Substitutions in a minibinder against a YorD domain-containing protein

The surface covered by the binder ran along a strand of the target and its flanking loops, and reached a patch of aromatic and charged side chains. The target was a bacteriophage SP-beta YorD domain-containing protein from the Rhizobium/Agrobacterium group, and the binder was a 67-residue minibinder. All structures, and all verdicts on whether binding rose, fell or held, were computed rather than measured.

Target sequence: MEFDFTNYPHDLSANEVQLLLGLEYPTLKRGIDYWVAHQVEQNSSVRTSPAVIIQWTPTVTPPTPEDIANLAIKYAIELSSFQLKEKRFNDYPAKTPLEFREWLVRIGQFPRGIKKMIDEVDSDELNASLESYWEYTDWFRRDDPFTVWLATALEKTPTEFDTIWNE

Starting binder, the initial running best: MTITIEQPGNRRIYTIIMPPDESLEEILEELEPGVYRVVLPDGREITVRISRPPRDPRRVEIELVKE

Structure prediction before any mutation:
């Protein structure tokens, strides 16, 4: 049950290590071939270890801690893109359907007005996609195609829409 | 996936075997967040905490619980 944490990078999260493993080993599947985790204390969310590979079942030799650190350099562009997406996910939290509609009212929009805009979309394919999301999503997300479309439909730049998302 | 629930008065034990061809996250959507005893494919037993971020119930976080 003991894991050797020696030399594992402390600046990589478990999700970041899993990204790197997915890039280096595209035929392996997270959750099947390998798991990555941080150690925590009992009854606490306080991490006591860097991210470590807790399972590796393939016959391919598992990466060493040095190999993982080198993957972060090799895939620095992909890692940076992932970190940005994670930051955006955290900075612009998803909204429930109720929260989304209450937020619309706070920014001067009415749900019926949004539905009318969806109904007036000329493309049948786009209309169907927007209607399905509007009616059935469990979570409205800032970076989902519906919300990107909405920003444009309301004549807001992406930066302007980012700002009002948290109002 | 194999789930074992012991009789009342014993520790609840859930055994998770790595699913073939399925996402672990999808399987865990049907399970409560909590602390689980996991039997790895090589026979090792570990204790993990499974949790979800407040605003993304499809994101499953797996943490190794210090024993």
């Amino acid at each position: 049950m003991e894991f050797d944490f020696t030399n594992y990078p402390h600046d990589l999260s478990a999700n970041e290590v899993q990204l790197l493993l997915g890039l280096e080993y595209p035929t392996l599947k997270r959750g099947i071939d390998y798991w990555v985790a941080h150690q925590v204390e009992q009854n606490s969310s306080v991490r006591t270890s860097p991210a470590v590979i807790i399972q590796w079942t393939p016959t391919v030799t598992p990466p060493t801690p040095e190999d993982i650190a080198n993957l972060a350099i090799k895939y620095a562009i992909e890692l940076s893109s992932f970190q940005l997406k994670e930051k955006r996910f955290n900075d612009y939290p998803a909204k429930t359907p109720l929260e989304f509609r209450e937020w619309l009212v706070r920014i001067g929009q009415f749900p019926r007005g949004i539905k009318k805009m969806i109904d007036e979309v000329d493309s049948d394919e786009l209309n169907a996609s927007l209607e399905s999301y509007w009616e059935y999503t469990d979570w409205f997300r800032r970076d989902d195609p519906f919300t990107v479309w909405l920003a444009t439909a309301l004549e807001k730049t992406p930066t302007e829409f980012d700002t009002i998302w948290n109002e | 996936m194999t789930i074992t629930i012991e009789q009342p008065g014993n520790r609840r034990i859930y055994t998770i075997i790595m699913p073939p061809d399925e996402s672990l996250e999808e399987i865990l959507e049907e399970l409560e967040p909590g602390v689980y005893r996991v039997v790895l494919p090589d026979g090792r037993e570990i204790t993990v905490r499974i949790s979800r971020p407040p605003r993304d119930p499809r994101r499953v976080e797996i943490e190794l619980v210090k024993e």

The first candidate carried the binder substitutions E30R, R59S, L64Y and K66E. Binder L64 had formed backbone hydrogen bonds with target H38 and V40, R59 and K66 had salt-bridged target E86 and E41 respectively, and E30 had no steady contact. Relative to the running best, the set greatly weakened the predicted association. No reliable pose emerged, but removing positive charges that faced target glutamates plausibly contributed.

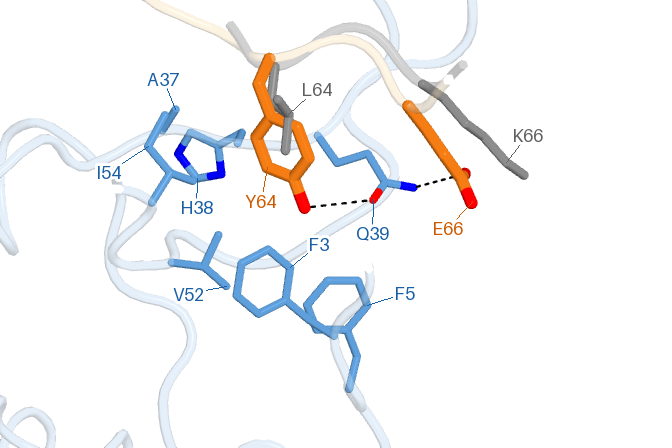
Binder L64Y and K66E near target F3, H38 and Q39, with old side chains gray, new ones orange and target residues blue. Only one of the repeated predictions is pictured each time, with dashes for its possible hydrogen bonds; the text follows the consensus of the predictions, so the two can differ.

Next came M18L, E22L, E63R and L64A. Binder E63 had rested against target V40 and L64 against Q39, while E22 grazed I32 and M18 lacked a steady partner. Modeling suggested looser binding than for the running best. The binder could not be placed with confidence. Alanine may have left a gap beside the paired strands, though its effect was not isolated.

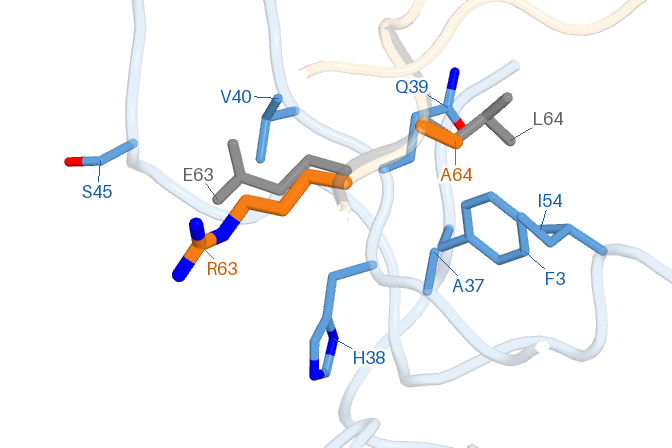
Binder L64A and E63R beside target H38, Q39 and V40.

P20Y, E25F, I62E and L64W were tried together. Binder P20 had brushed target I32, E25 had salt-bridged R30, I62 had packed against W35, and L64 had paired with the target strand. Predicted binding trailed that of the running best by a wide margin. The pose was uncertain; a carboxylate beside target W35 and a bulky ring at binder position 64 were both possible liabilities.

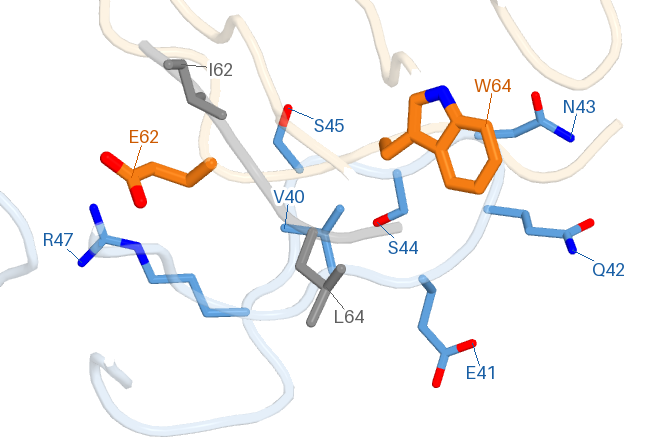
Binder L64W and I62E, overlaid on the earlier pose, with target V40 through S45 and R47.

L64Q and K66R altered the end of the binder's fifth strand and the loop beyond, where both original residues had touched target Q39 and hydrogen-bonded to the V40 backbone. Relative to the running best, the pair weakened the computed association. No dependable pose resulted. Arginine kept the charge, making polar glutamine the likelier cause, although either could have mattered.

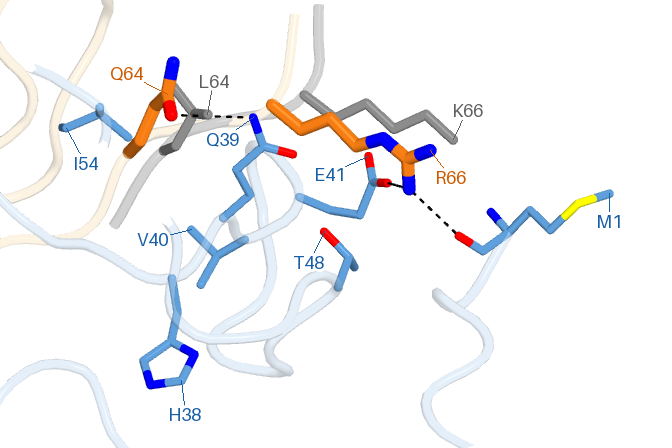
Binder K66R and L64Q near target H38, Q39, V40 and E41.

I13V, in the binder's second strand, and P53D, in a loop, replaced residues without steady target contacts. The modeled complex suggested essentially unchanged binding, and the starting design was kept. Binder V13 gained no partner and D53 only grazed target F89, consistent with the lack of effect.

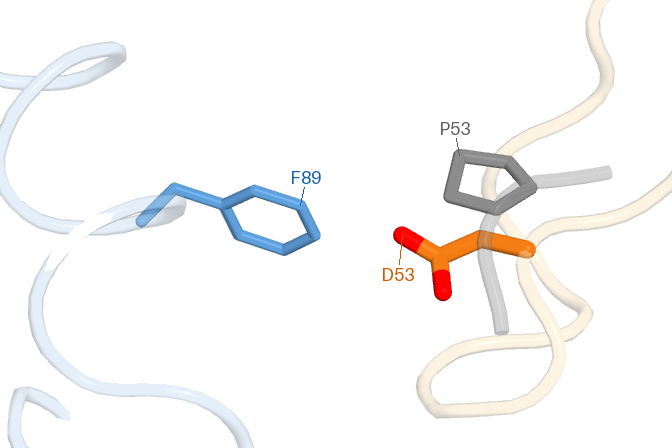
Binder P53D beside target F89.

Another candidate combined E45P and R55Q. Binder E45, in the fourth strand, had no steady contact, whereas loop residue R55 had lain against target P93 and W139, hydrogen-bonded to the A94 backbone and salt-bridged E99. Predicted binding resembled that of the running best, which stayed in place. Binder Q55 lay against target F89, A94 and W139 and made a backbone hydrogen bond to R141, perhaps offsetting the lost salt bridge.

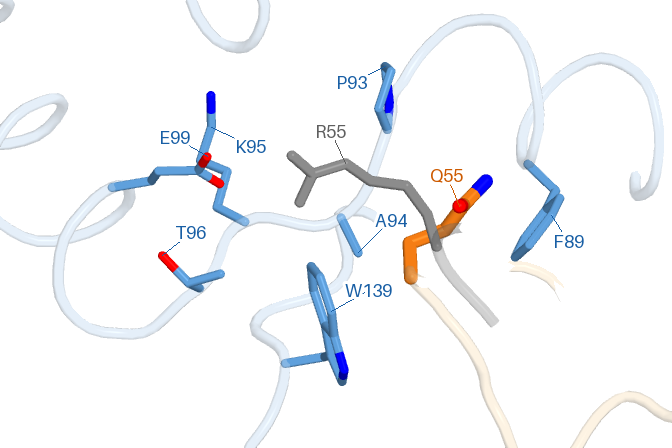
Binder R55Q among target F89, A94, E99 and W139.

E45V and L64Q followed, again changing the noncontacting binder E45 and the leucine beside target Q39. Relative to the running best, they weakened the predicted association. The model gave no trustworthy pose. With L64Q now shared by two unfavorable pairs, position 64 seemed to need leucine's nonpolar side chain as well as its backbone.

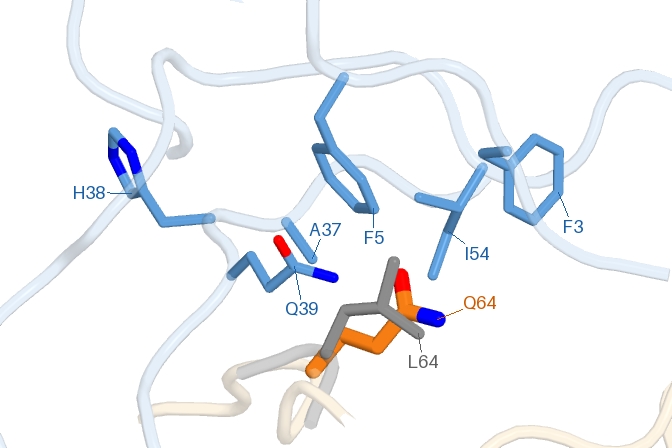
Binder L64Q near target F3, A37, Q39 and I54.

M18L, R49D, R55L and I62W came next. Binder R49 had hydrogen-bonded to the backbone of target S44, R55 had engaged the patch around W139, I62 had touched W35, and M18 had no steady partner. Modeling suggested much looser binding than for the running best. Without a credible pose, lost arginine interactions and crowding at target W35 remained conjectures.

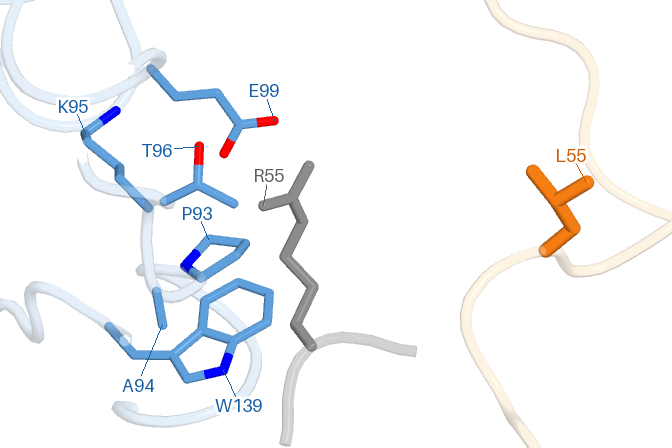
Binder R55L, overlaid on the earlier pose, with target P93, A94, E99 and W139.

L24S was then paired with P53D. Binder L24, in the helix, had packed against target W35, and P53 had no steady contact. Predicted binding surpassed that of the running best, and both substitutions were carried forward. Binder S24 hydrogen-bonded to the backbone of target R30 and G31 and nestled against G31 and I32, while D53 settled on F89. Binder M1 also reached target W35 and Q55, and binder R44 reached F3, although the salt bridges to target R30 and E99 and the hydrogen bond to A94 disappeared. Since P53D had changed little alongside I13V, a small polar serine fitting the target loop was the likelier explanation, though L24S was never tested alone.

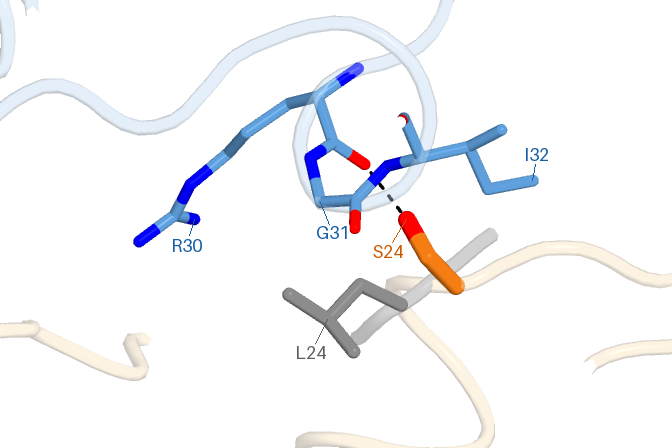
Binder L24S beside target R30, G31 and I32, with the old binder overlaid on the new pose.

On this background, I62W and L64I changed the fifth strand, where binder I62 had contacted target W35 and L64 had contacted F3 and Q39. Relative to the running best, they sharply weakened the computed association. No reliable pose was found. Both replacements were hydrophobic, suggesting that size and shape also mattered here.

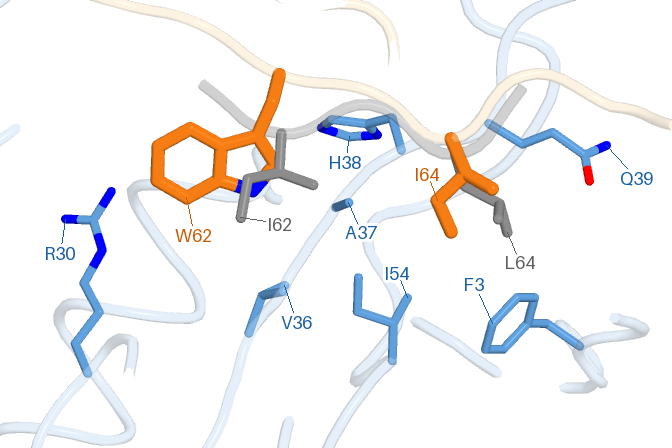
Binder L64I and I62W near target F3, V36, H38 and Q39.

The next candidate carried M18I, R59H, E63V and K66Y. Binder M18 had grazed target I32, E63 had rested on V40, and R59 and K66 had paired with E86 and E41. Modeling pointed to looser binding than for the running best. The placement was uncertain, but tyrosine and a mostly neutral histidine would be poor replacements in those salt bridges.

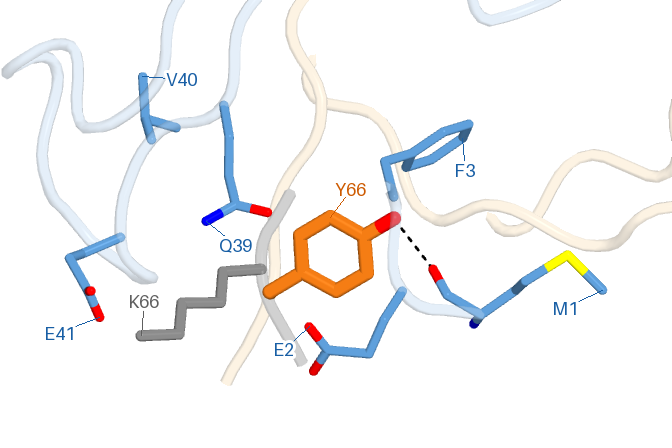
Binder K66Y near target Q39, V40 and E41.

E25R, D56N, E63D and L64R were introduced together. Binder E25 had brushed target R30, D56 had touched F89 and salt-bridged R141, E63 had touched V40, and L64 had lain against F3 and Q39. Predicted binding trailed that of the running best. Binder R25 only skimmed the target loop, and D63 gained a salt bridge to target R47. Binder R64 kept the backbone pairing and hydrogen-bonded to target Q39, but traded F3 for F5. That shift and the missing salt bridge at binder N56 may have outweighed the gains.

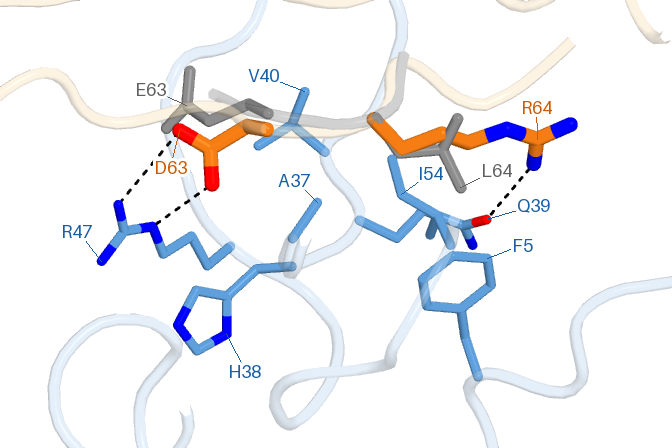
Binder L64R and E63D with target F5, Q39, V40 and R47.

E22I and E25F in the helix were combined with E61F and E63I in the fifth strand. Binder E22 had no steady partner, E25 and E61 had grazed target R30, E61 had also grazed N15, and E63 had touched V40. Relative to the running best, the set greatly weakened the predicted association. No convincing pose emerged, and the modest original contacts did not explain so large a loss.

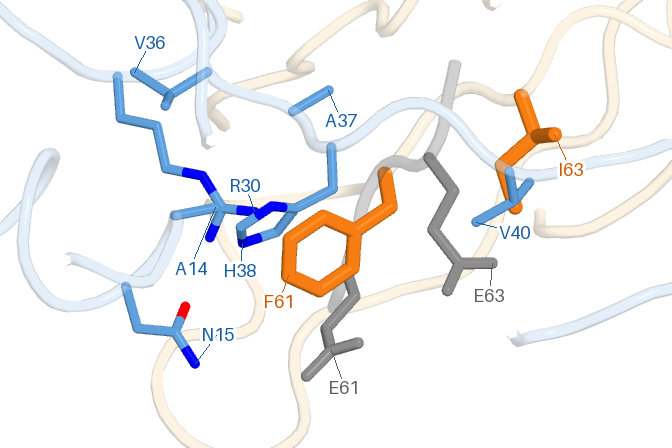
Binder E63I and E61F, overlaid on the earlier pose, with target N15, R30 and V40.

M1G, I3L, I13V and I17P changed the binder's N-terminus and first two strands. Binder M1 had lain against target W35 and Q55, and I3 against W35, while I13 and I17 had no steady contacts. The modeled complex suggested much tighter binding, and this candidate became the running best. Binder L3 stayed on target W35, whereas G1, V13 and P17 had no steady partners. Elsewhere, binder I5, M18 and P19 gained contacts with target W35, P58 and T59, respectively. Proline might have steered the following loop toward the target, but no single substitution could be credited.

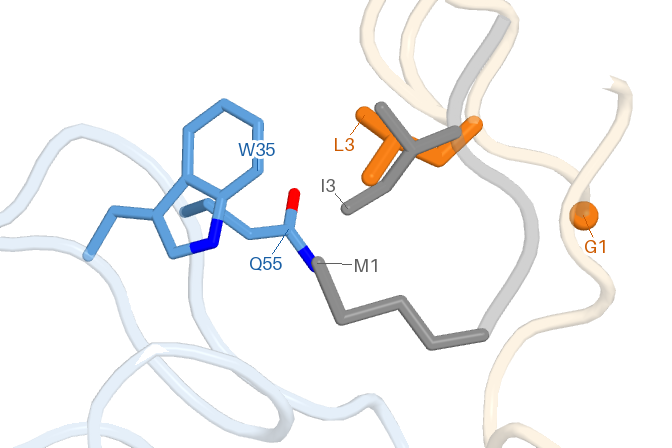
Binder M1G and I3L near target W35 and Q55, with the old binder overlaid on the new pose.

L40K and R49M were tried next. Binder L40, in the third strand, had packed against target F3, and R49 had hydrogen-bonded to the S44 backbone. Predicted binding fell far behind that of the running best. The pose was unresolved. A charge beside a phenyl ring, or methionine's inability to replace arginine's hydrogen bond, could have been responsible.

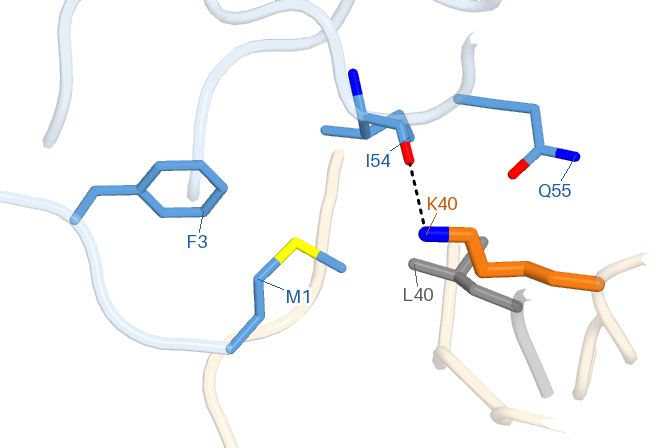
Binder L40K near target M1, F3, I54 and Q55.

R55Q was then combined with L64I. Binder R55 had touched target W139 and made a backbone hydrogen bond to R141, while L64 had lain against F3 and Q39. Relative to the running best, the pair greatly weakened the computed association. Both new residues kept those contacts, with Q55 adding target A94 and I64 adding A37 and I54, so local contacts did not explain the drop. Elsewhere, binder M18 left target P58, binder I46 left F3, and binder D56 lost its salt bridge to R141. The earlier tolerance of R55Q hinted that beta-branched isoleucine had shifted the binder.

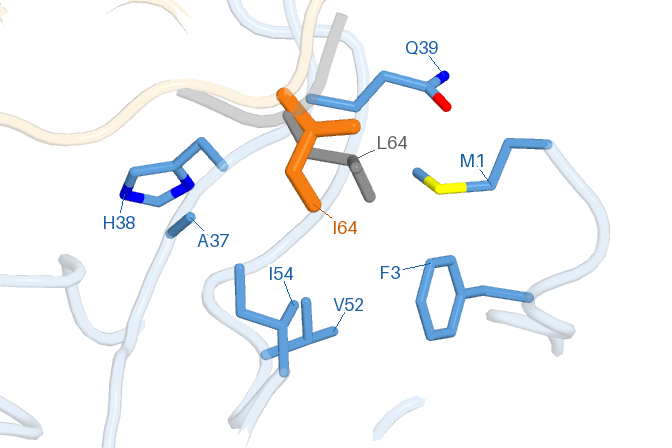
Binder L64I among target F3, A37, Q39 and I54.

The best design overall carried M1G, I3L, I13V, I17P, L24S and P53D, and was predicted to bind far better than the start, with a confidently modeled interface.

Final binder: GTLTIEQPGNRRVYTIPMPPDESSEEILEELEPGVYRVVLPDGREITVRISRDPRDPRRVEIELVKE

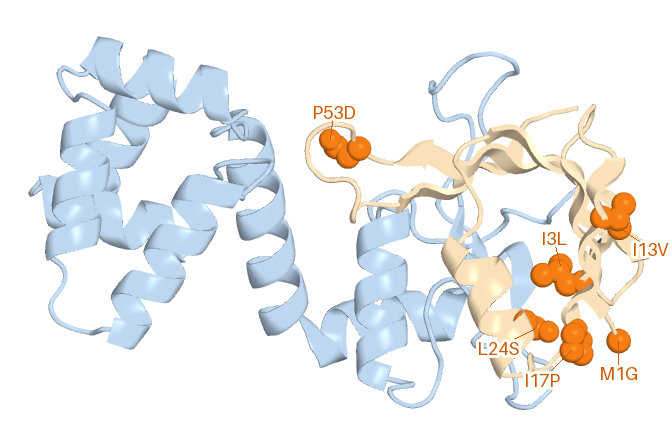
The whole final complex, with the target pale blue, the binder pale orange and side chains that differ from the start as orange spheres.

The predictions favored a binder strand that paired with the backbone of target H38 and V40, with leucine at binder position 64. Every candidate replacing that leucine fared worse, though none changed it alone. The favored design surrounded target W35 with aliphatic side chains at binder positions 3, 5, 38, 48 and 62, and covered target F3 with binder L40, I46 and L64. It matched charges through binder D56, R59 and K66, opposite target R141, E86 and E41, and kept binder R49 by the target S44 backbone. Serine at 24 and proline at 17 belonged to favorable combinations, while glutamine at 55 was tolerated in one setting. On the evidence of grouped substitutions, the predictions argued against charge at binder position 40, charge or bulk at 62, removing the matched charges, and replacing surface glutamates wholesale with hydrophobic residues.